Researcher: Our target is the sulfur carrier subunit of molybdopterin synthase from Alphaproteobacteria, and the binder is an antibody Fv.

Target sequence: MTKLLFFGRTRDAAGCGEMDCEIPAAIESVADLRAWIASRDPALGAVLAARDIRVAADQCICVNEGASIRGASEIAFMPPLSGG

Starting Fv: VH: EVQLLESGGGLVQPGGSLRLSCAASGFTLDDSLMSWVRQAPGKGLEWVSSILNGGIYIYYADSVKGRFTISRDNSKNTLYLQMNSLRAEDTAVYYCARYAVTDGGEGNVFGVWGQGTTVTVSS VL: QAVLTQPASLSASPGASASLTCTLRSGERIRQFWIYWYQQKPGSPPQYLLRYYQERSKQQGSGVPSRFSGSKDASANAGILLISGLQSEDEADYYCMIFLHGAEVFGGGTKLTVL

Co-folded model of the target and the binder:
């Protein structure tokens, strides 16, 4: 069981700040995770695909789309820090 | 107010074509998930097609693939459904629907439907 | 062999509660899906009621009374729409929906009669 966390506009698109998911074992990378979410929530998937949305697995920023999310307890989706 | 208004339905022979329009007001189609959903007389709801993110993501029900084309015109804020090679089983009321949430932070408008436009395919 | 199944009809008395089920048959777990619920009255388009993922992840449609609520029954692999304090205007067809592989999958609908 993995907790997905949504901040800023990703929260608005998700309709919630968190979701508990059983991520299939075949889903290993950040890229895999984005595709899996899009298949189950296309509108959220499209927002998460924006280049400025960062991913953190267990509070560690994923540096690229190939980064592993395997074994993470929490995965956060974060827009850039708002200047407002 | 967020509103959707469909038009372009009518009576058509099998094998014919129709183009449905869905005019949006109160929001921009841009990043919205927009769908066509149909309902045959006395039957349930059946999803037809969806378009998202400026047309980057387009989905079709198997029953309409190759015959129907979803599109949009951002300058007119209008969603379209081009229906070719129509069959009797395409007879239905066609609704357009919006599923995206606003980014306003409260549980704003979600799941807006139009009034529908009727397509009848008959010899 | 519908992916989502709903009973065709349900009857309940005014003031009582109705529990409308939406069972997922795809082999996947209902726990993994947002369940969307729509109400449709004769001659009218469907209207969005609410969606439910889990207690902390749910959304009520604008203007939808709080007596409408969502839940899930994991043992039955089903989404649930609960309507408490039934009123005559709740008589309608009710549809559930999920996104599955980018497609929108609707249940067959339940006709709720309030007598």
């Amino acid at each position: 069981m993995t907790k997905l966390l949504f901040f800023g506009r990703t929260r608005d698109a998700a309709g919630c700040g968190e979701m508990d998911c059983e991520i299939p074992a075949a889903i290993e990378s950040v890229a895999d995770l984005r595709a899996w979410i899009a298949s189950r929530d296309p509108a959220l998937g499209a927002v998460l695909a924006a280049r400025d949305i960062r991913v953190a697995a267990d509070q560690c920023i994923c540096v690229n789309e190939g980064a592993s999310i395997r074994g993470a307890s929490e995965i956060a989706f974060m827009p850039p820090l708002s200047g407002g | 107010e967020v509103q959707l208004l469909e038009s372009g339905g009518g009576l058509v022979q099998p094998g014919g074509s129709l183009r449905l329009s869905c005019a949006a007001s109160g929001f921009t189609l841009d990043d919205s998930l927009m769908s066509w959903v149909r309902q045959a007389p006395g039957k349930g709801l059946e999803w037809v097609s969806s378009i998202l993110n400026g047309g980057i993501y387009i989905y079709y029900a198997d029953s309409v693939k190759g015959r129907f084309t979803i599109s949009r015109d951002n300058s007119k804020n209008t969603l379209y459904l081009q229906m070719n090679s129509l069959r009797a089983e395409d007879t239905a009321v066609y609704y357009c629907a919006r599923y995206a949430v606003t980014d306003g932070g409260e549980g704003n408008v979600f799941g807006v439907w139009g009034q529908g436009t009727t397509v009848t395919v008959s010899s | 062999q519908a992916v989502l199944t709903q009973p065709a009809s349900l009857s309940a008395s005014p003031g009582a509660s109705a529990s409308l089920t939406c069972t997922l048959r795809s082999g996947e777990r209902i726990r993994q899906f947002w369940i969307y619920w729509y109400q449709q009255k004769p001659g009218s388009p469907p209207q969005y009621l609410l969606r439910y993922y889990q207690e902390r992840s749910k959304q009520q449609g604008s203007g939808v009374p709080s007596r409408f609520s969502g839940s899930k029954d994991a043992s039955a692999n089903a989404g649930i729409l609960l309507i408490s304090g039934l009123q005559s205007e709740d008589e309608a067809d009710y549809y559930c929906m999920i996104f599955l592989h980018g497609a929108e999958v609707f249940g067959g609908g339940t006709k709720l009669t309030v007598l």

Where is the site?

Modeller: It spans a helix, loop and strand from D12 to E22, plus a mostly helical stretch from W36 to A49. All structures and binding effects here come from computed models of the interface, with nothing measured. H: and L: mark the heavy and light chains, unprefixed residues are the target's, and numbering is sequential along each chain.

Researcher: L:F33 in CDR-L1 rests against R40, while L:Y53 in CDR-L2 lies on M19 and hydrogen-bonds to the D20 backbone. Does L:F33Y+L:Y53H push affinity up or down?

Modeller: Down, by prediction, so the start remains the working design. The new tyrosine only grazes R40, and the histidine keeps M19 but not the backbone bond. The L:R29 salt bridge to E22 and an L:Q54 bond to the D20 side chain also go. Looser packing on R40 or a more polar ring on M19 could be responsible.

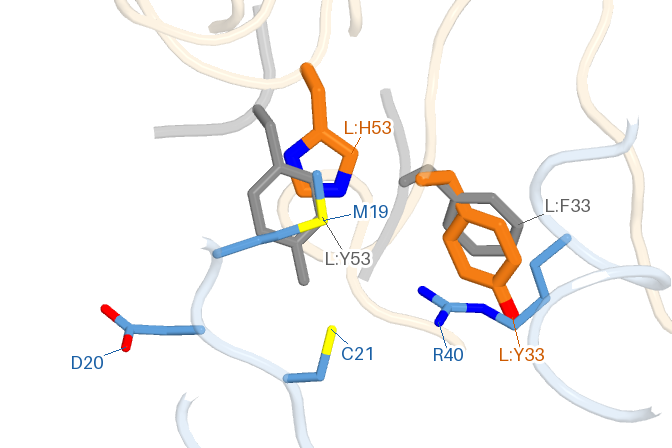
L:Y53H+L:F33Y beside M19, D20 and R40, with old side chains gray, new ones orange and target residues blue. Throughout, dashed lines are the polar contacts of just the one model drawn; the text counts only contacts that most of the models share.

Researcher: H:V101 in CDR-H3 touches A13, and L:F99 in CDR-L3 sits against R40 and P42. What is the expected outcome of H:V101A+L:F99D?

Modeller: Likely much impaired, so it is dropped. The candidate has no reliable pose from which to read contacts. I suspect the loss of nonpolar packing, but either change could be at fault.

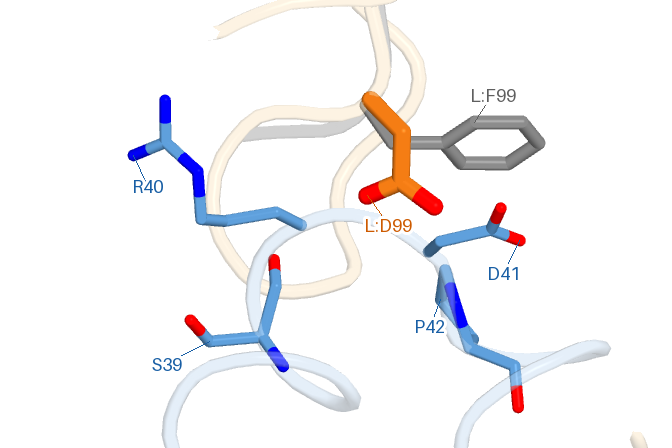
L:F99D near R40 and P42, with the variant laid onto the earlier design's pose.

Researcher: L:R56 in CDR-L2 forms a salt bridge with E18, and L:G102 in CDR-L3 bonds backbone to backbone with S39. Suppose I claim L:R56S+L:G102N is a better binder. Do you agree?

Modeller: Agreed, it is predicted to bind better and becomes the working design. The serine hydrogen-bonds to E18, while the asparagine keeps the backbone bond and adds packing against S39. L:Q32 gains contact with C21, though L:R29 loses its E22 salt bridge. The added packing may help, but neither change can be credited alone.

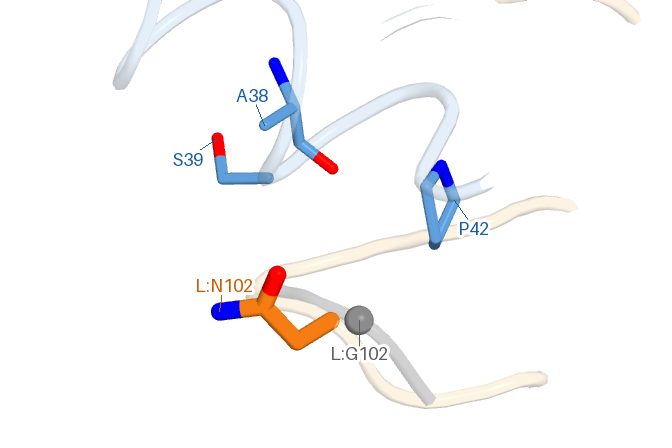
L:G102N beside A38, S39 and P42.

Researcher: L:S57 in CDR-L2 touches C16 and bonds to the E18 backbone, and L:H101 in CDR-L3 shares a backbone hydrogen bond with S39. Does L:S57A+L:H101D make the binder stickier?

Modeller: Yes, stickier in the model, and both changes are kept. The alanine stays on C16 without the E18 bond, and the aspartate preserves the S39 bond. Packing is lost between H:L33 and A43, L:W34 and C16, and L:Y53 and D20. These contacts don't explain the gain.

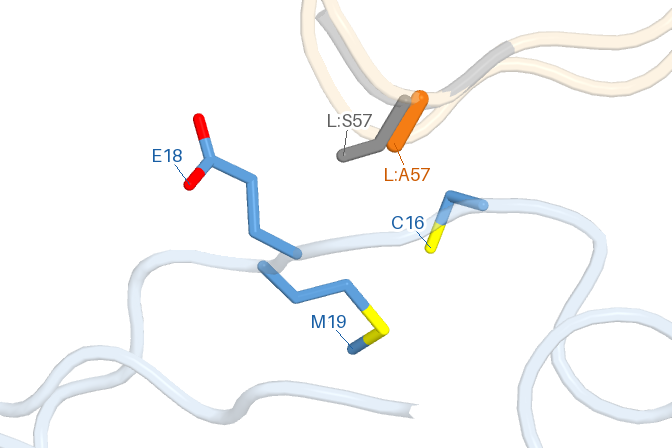
L:S57A beside C16, E18 and M19.

Researcher: L:R31 in CDR-L1 touches M1 and forms a salt bridge with E22, while L:Q54 in CDR-L2 bonds to the D20 backbone. True or false: with L:R31V+L:Q54R, the binder no longer binds as well.

Modeller: True, predicted binding is far weaker, so the working design stands. The valine makes no lasting contact, and the new arginine moves to E18 and its backbone. L:W34 picks up A14 and G15 as framework residue L:R51 loses its A14 backbone bond. Giving up the hold on D20 may be costly, though the two changes are confounded.

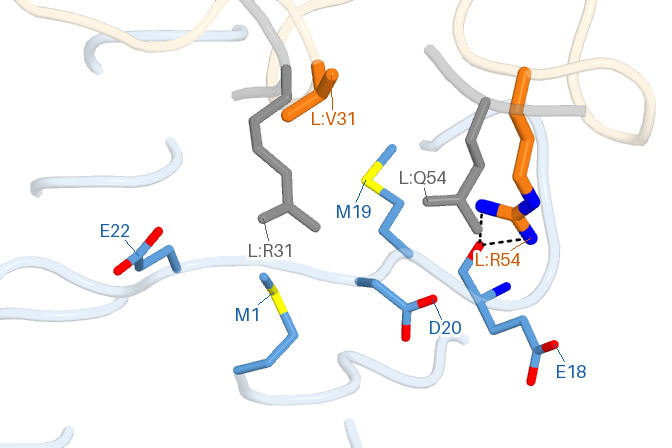
L:Q54R+L:R31V with M1, E18, D20 and E22.

Researcher: H:T102 in CDR-H3 has no consistent contact with the target. Would H:T102G count as affinity-maturing?

Modeller: No, computed affinity stays about flat, and the threonine remains. Glycine doesn't engage the target either, which probably explains the indifference.

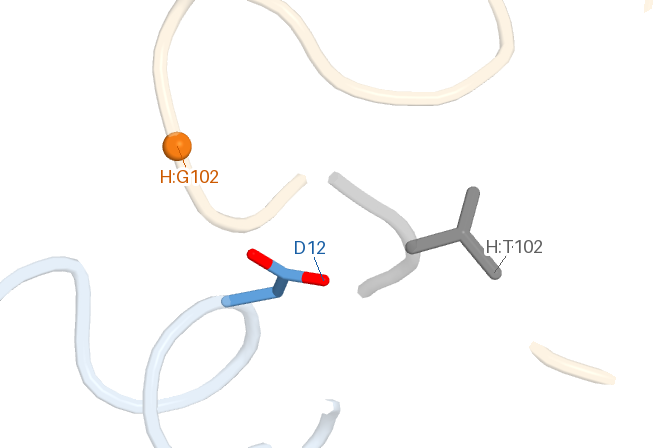
H:T102G near D12, with the old binder laid onto the new pose.

Researcher: L:Y53 still meets M19 and the D20 backbone, and L:F99 meets R40 and P42. Which way does L:Y53D+L:F99Y move affinity?

Modeller: Sharply down in the prediction, so neither is kept. Both new residues retain their packing partners, but L:Q32 loses its packing on C21 and E22 and its backbone bond to R40. An L:R51 salt bridge to D41 and extra CDR-L2 contacts with M19 don't compensate. A carboxylate plausibly sits poorly against nonpolar M19, between acidic E18 and D20.

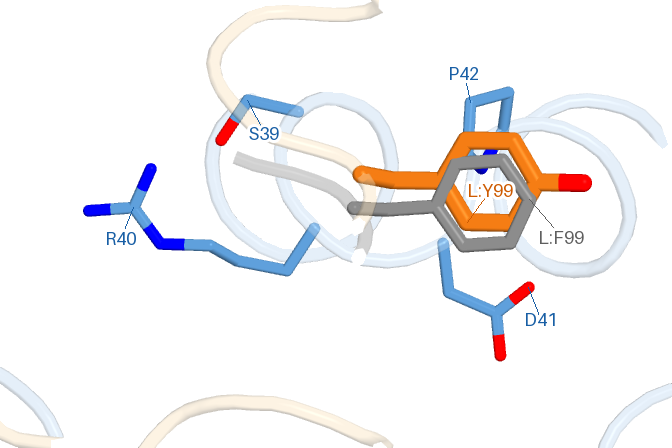
L:F99Y beside S39, R40, D41 and P42.

Researcher: L:Q32 in CDR-L1 lies against C21 and E22, bonds to the E22 backbone, and reaches R40 through its own backbone. What do you expect from L:Q32N?

Modeller: Likely much improved, and this is the new working design. Asparagine keeps both E22 interactions, gives up C21 and the R40 bond, and now presses against W36. H:L52 regains A43, and L:Y53 regains packing on D20. My inference is that the same amide on a shorter side chain lets the loop seat more snugly.

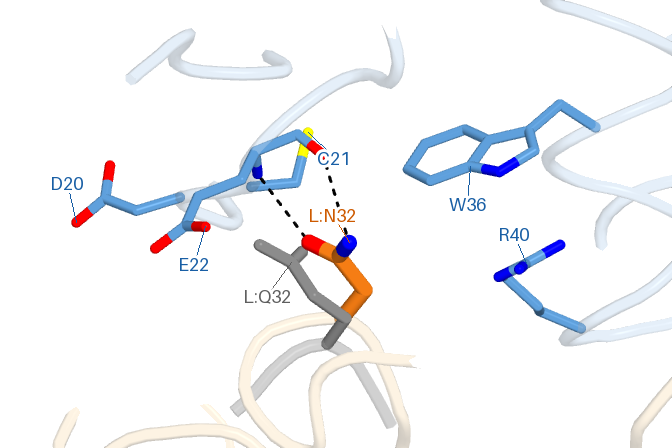
L:Q32N among C21, E22, W36 and R40.

Researcher: L:R29 in CDR-L1 now only brushes E22. My claim is that L:R29I binds better. Agree or disagree?

Modeller: Disagree; it is modelled as about equal and isn't adopted. Isoleucine packs against E22, but L:E28 loses its salt bridge to R40, and the two effects may cancel.

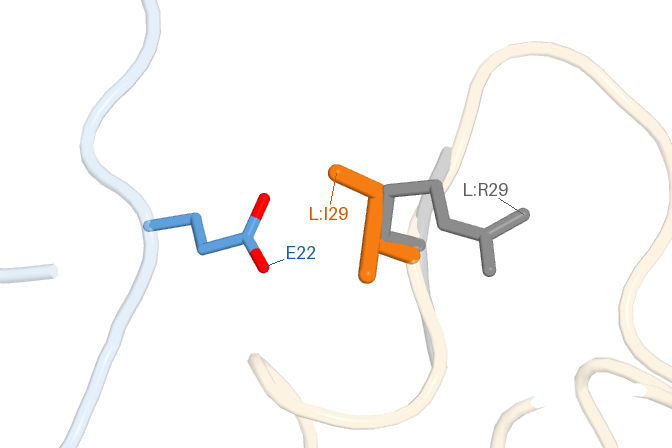
L:R29I beside E22.

Researcher: L:A57 rests on C16. Is the binder stickier with L:A57F?

Modeller: No, it is predicted to be far less sticky, so alanine stays. The ring spreads over A14, G15, C16 and M19. Since serine and alanine are both accommodated, phenylalanine probably crowds this target loop. Touching more residues need not mean fitting better.

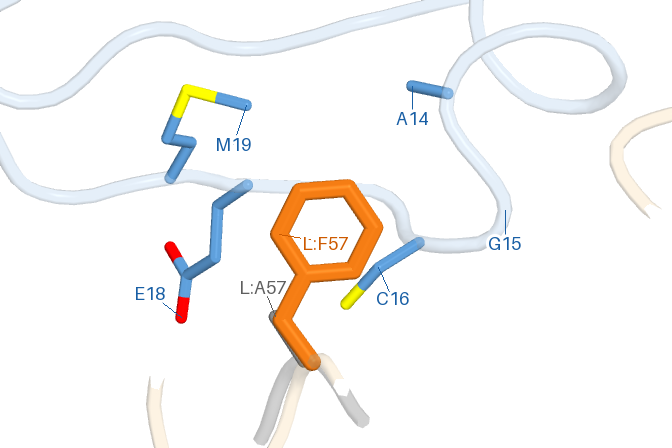
L:A57F with A14, G15, C16 and M19.

Researcher: H:D103 in CDR-H3 scarcely reaches D12. True or false: H:D103G weakens binding.

Modeller: False; it is expected to bind about as well, and the working design is unchanged. Glycine also just skims D12, suggesting that this side chain contributes little.

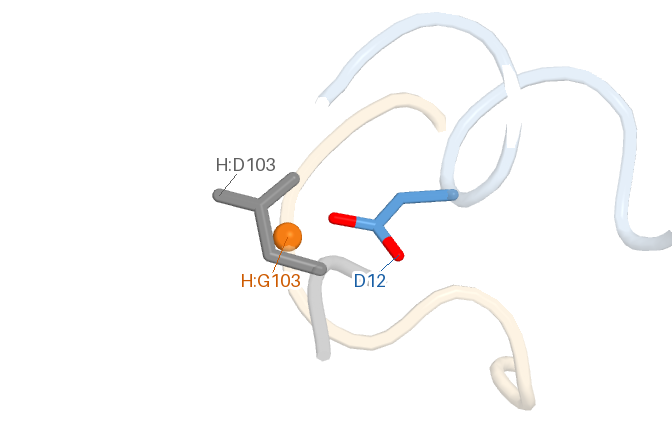
H:D103G near D12.

Researcher: L:F99 lies on R40 and P42, and L:N102 holds the backbone bond with S39. Would L:F99Y+L:N102S mature affinity?

Modeller: No, predicted affinity is about level, so neither is carried forward. Tyrosine supplies the same ring packing, and serine the same backbone bond. That tolerance points to L:Y53D as the likelier cause of the earlier drop with L:F99Y.

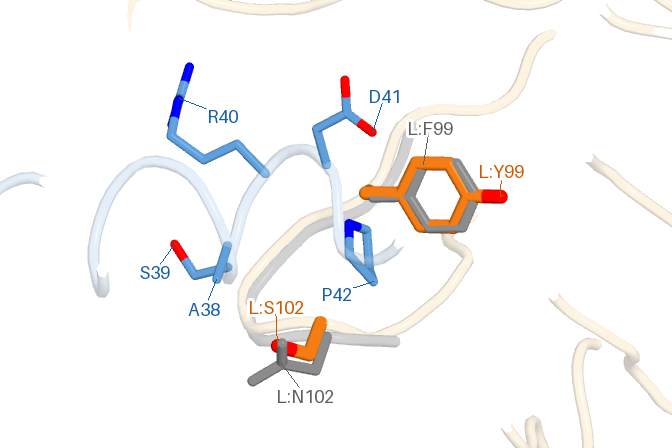
L:F99Y+L:N102S beside S39, R40 and P42.

Researcher: L:R31 now touches M1 and E22, and both it and L:Q54 bond to the D20 backbone. In your opinion, does L:R31Y+L:Q54Y send affinity up or down?

Modeller: Far down, as computed, and the candidate is set aside. L:Y31 keeps M1 and E22 and hydrogen-bonds to E22. L:Y54 lies on M19 and bonds to the E18 and M19 backbones. Neither bonds to D20, and L:Y53 loses its packing there. As with arginine, a larger residue replacing L:Q54 may shift the loop's hold along the strand.

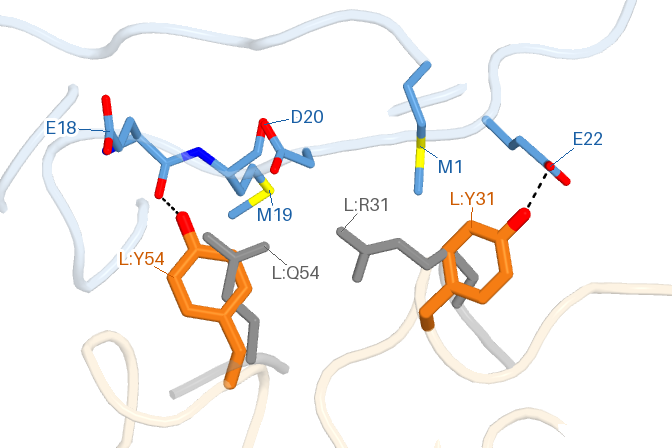
L:R31Y+L:Q54Y with M1, E18, M19, D20 and E22.

Researcher: Given those same L:R31 contacts with M1, E22 and D20, what is the expected outcome of L:R31L alone?

Modeller: Likely comparable, so arginine stays. Leucine keeps only the E22 packing, while L:N32 gains C21 and L:E28 loses its R40 salt bridge. The arginine's charge and backbone bond appear dispensable.

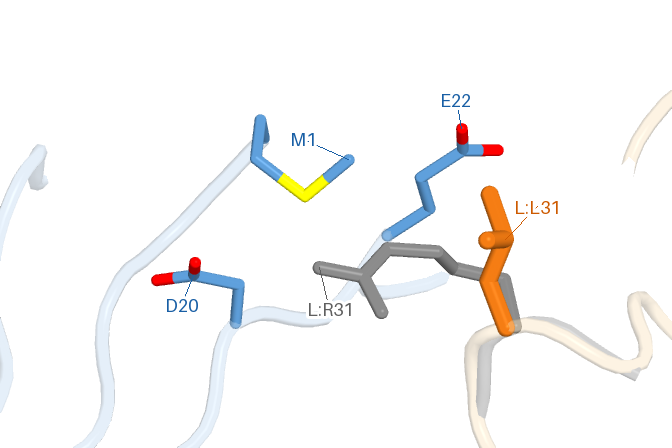
L:R31L beside M1, D20 and E22.

Researcher: L:Y53 lies across M19 and D20 and bonds to the D20 backbone. Would you agree that L:Y53F is a better binder?

Modeller: I'd disagree; the prediction is about equal, and tyrosine is retained. Phenylalanine covers M19 and C21 without the hydrogen bond, and H:L52 loses A43. Alongside the histidine and aspartate candidates, this suggests that a largely nonpolar ring matters more than the hydroxyl.

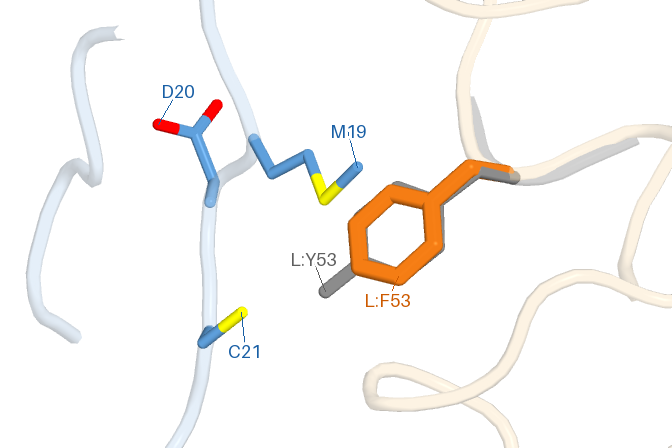
L:Y53F beside M19, D20 and C21.

Researcher: H:D103 grazes D12, and L:R31 meets M1, E22 and the D20 backbone. Does H:D103E+L:R31Y make the binder stickier?

Modeller: No, about equally sticky in the model, so neither is adopted. The glutamate finds no stable contact, and the tyrosine rests on M1, D20 and C21. With L:R31Y tolerated here, L:Q54Y is the likelier culprit in their earlier pairing.

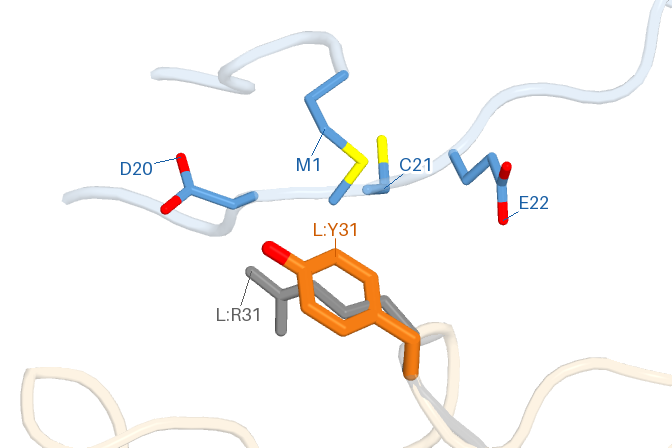
L:R31Y with M1, D20, C21 and E22.

Researcher: Which design comes out best overall?

Modeller: The one carrying L:Q32N+L:R56S+L:S57A+L:H101D+L:G102N. It is predicted to bind far better than the start, and its interface is modelled with confidence.

Final Fv: VH: EVQLLESGGGLVQPGGSLRLSCAASGFTLDDSLMSWVRQAPGKGLEWVSSILNGGIYIYYADSVKGRFTISRDNSKNTLYLQMNSLRAEDTAVYYCARYAVTDGGEGNVFGVWGQGTTVTVSS VL: QAVLTQPASLSASPGASASLTCTLRSGERIRNFWIYWYQQKPGSPPQYLLRYYQESAKQQGSGVPSRFSGSKDASANAGILLISGLQSEDEADYYCMIFLDNAEVFGGGTKLTVL

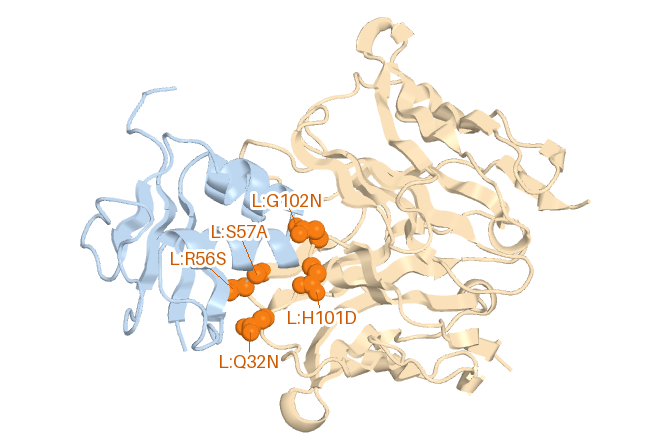
The whole final complex, with the target pale blue, the binder pale orange and side chains that differ from the start as orange spheres.

Researcher: What does this target want from a binder?

Modeller: The predictions favor a light chain that fits closely along the E18 to E22 stretch and hydrogen-bonds to its backbone. That means the short amide of L:N32 against E22 and W36, the only gain traced to a single change. It also seems to mean tyrosine or phenylalanine at L:53 over M19, glutamine at L:54 for the D20 backbone, and a small residue at L:57 against C16.

On the helical side, they favor an aromatic ring at L:99 over R40 and P42, with L:F33 also on R40. L:101 and L:102 hold S39 through their backbones and accept more than one side chain. H:L52, H:Y57 and H:V101 add nonpolar packing, though none is tested alone.

The predictions argue against bulk at L:57 and, less certainly because the changes come in pairs, against large replacements at L:54 or aspartate at L:53 or L:99. The changes tried at L:29, H:102 and H:103, like leucine or tyrosine at L:31, appear to leave expected binding about where it is.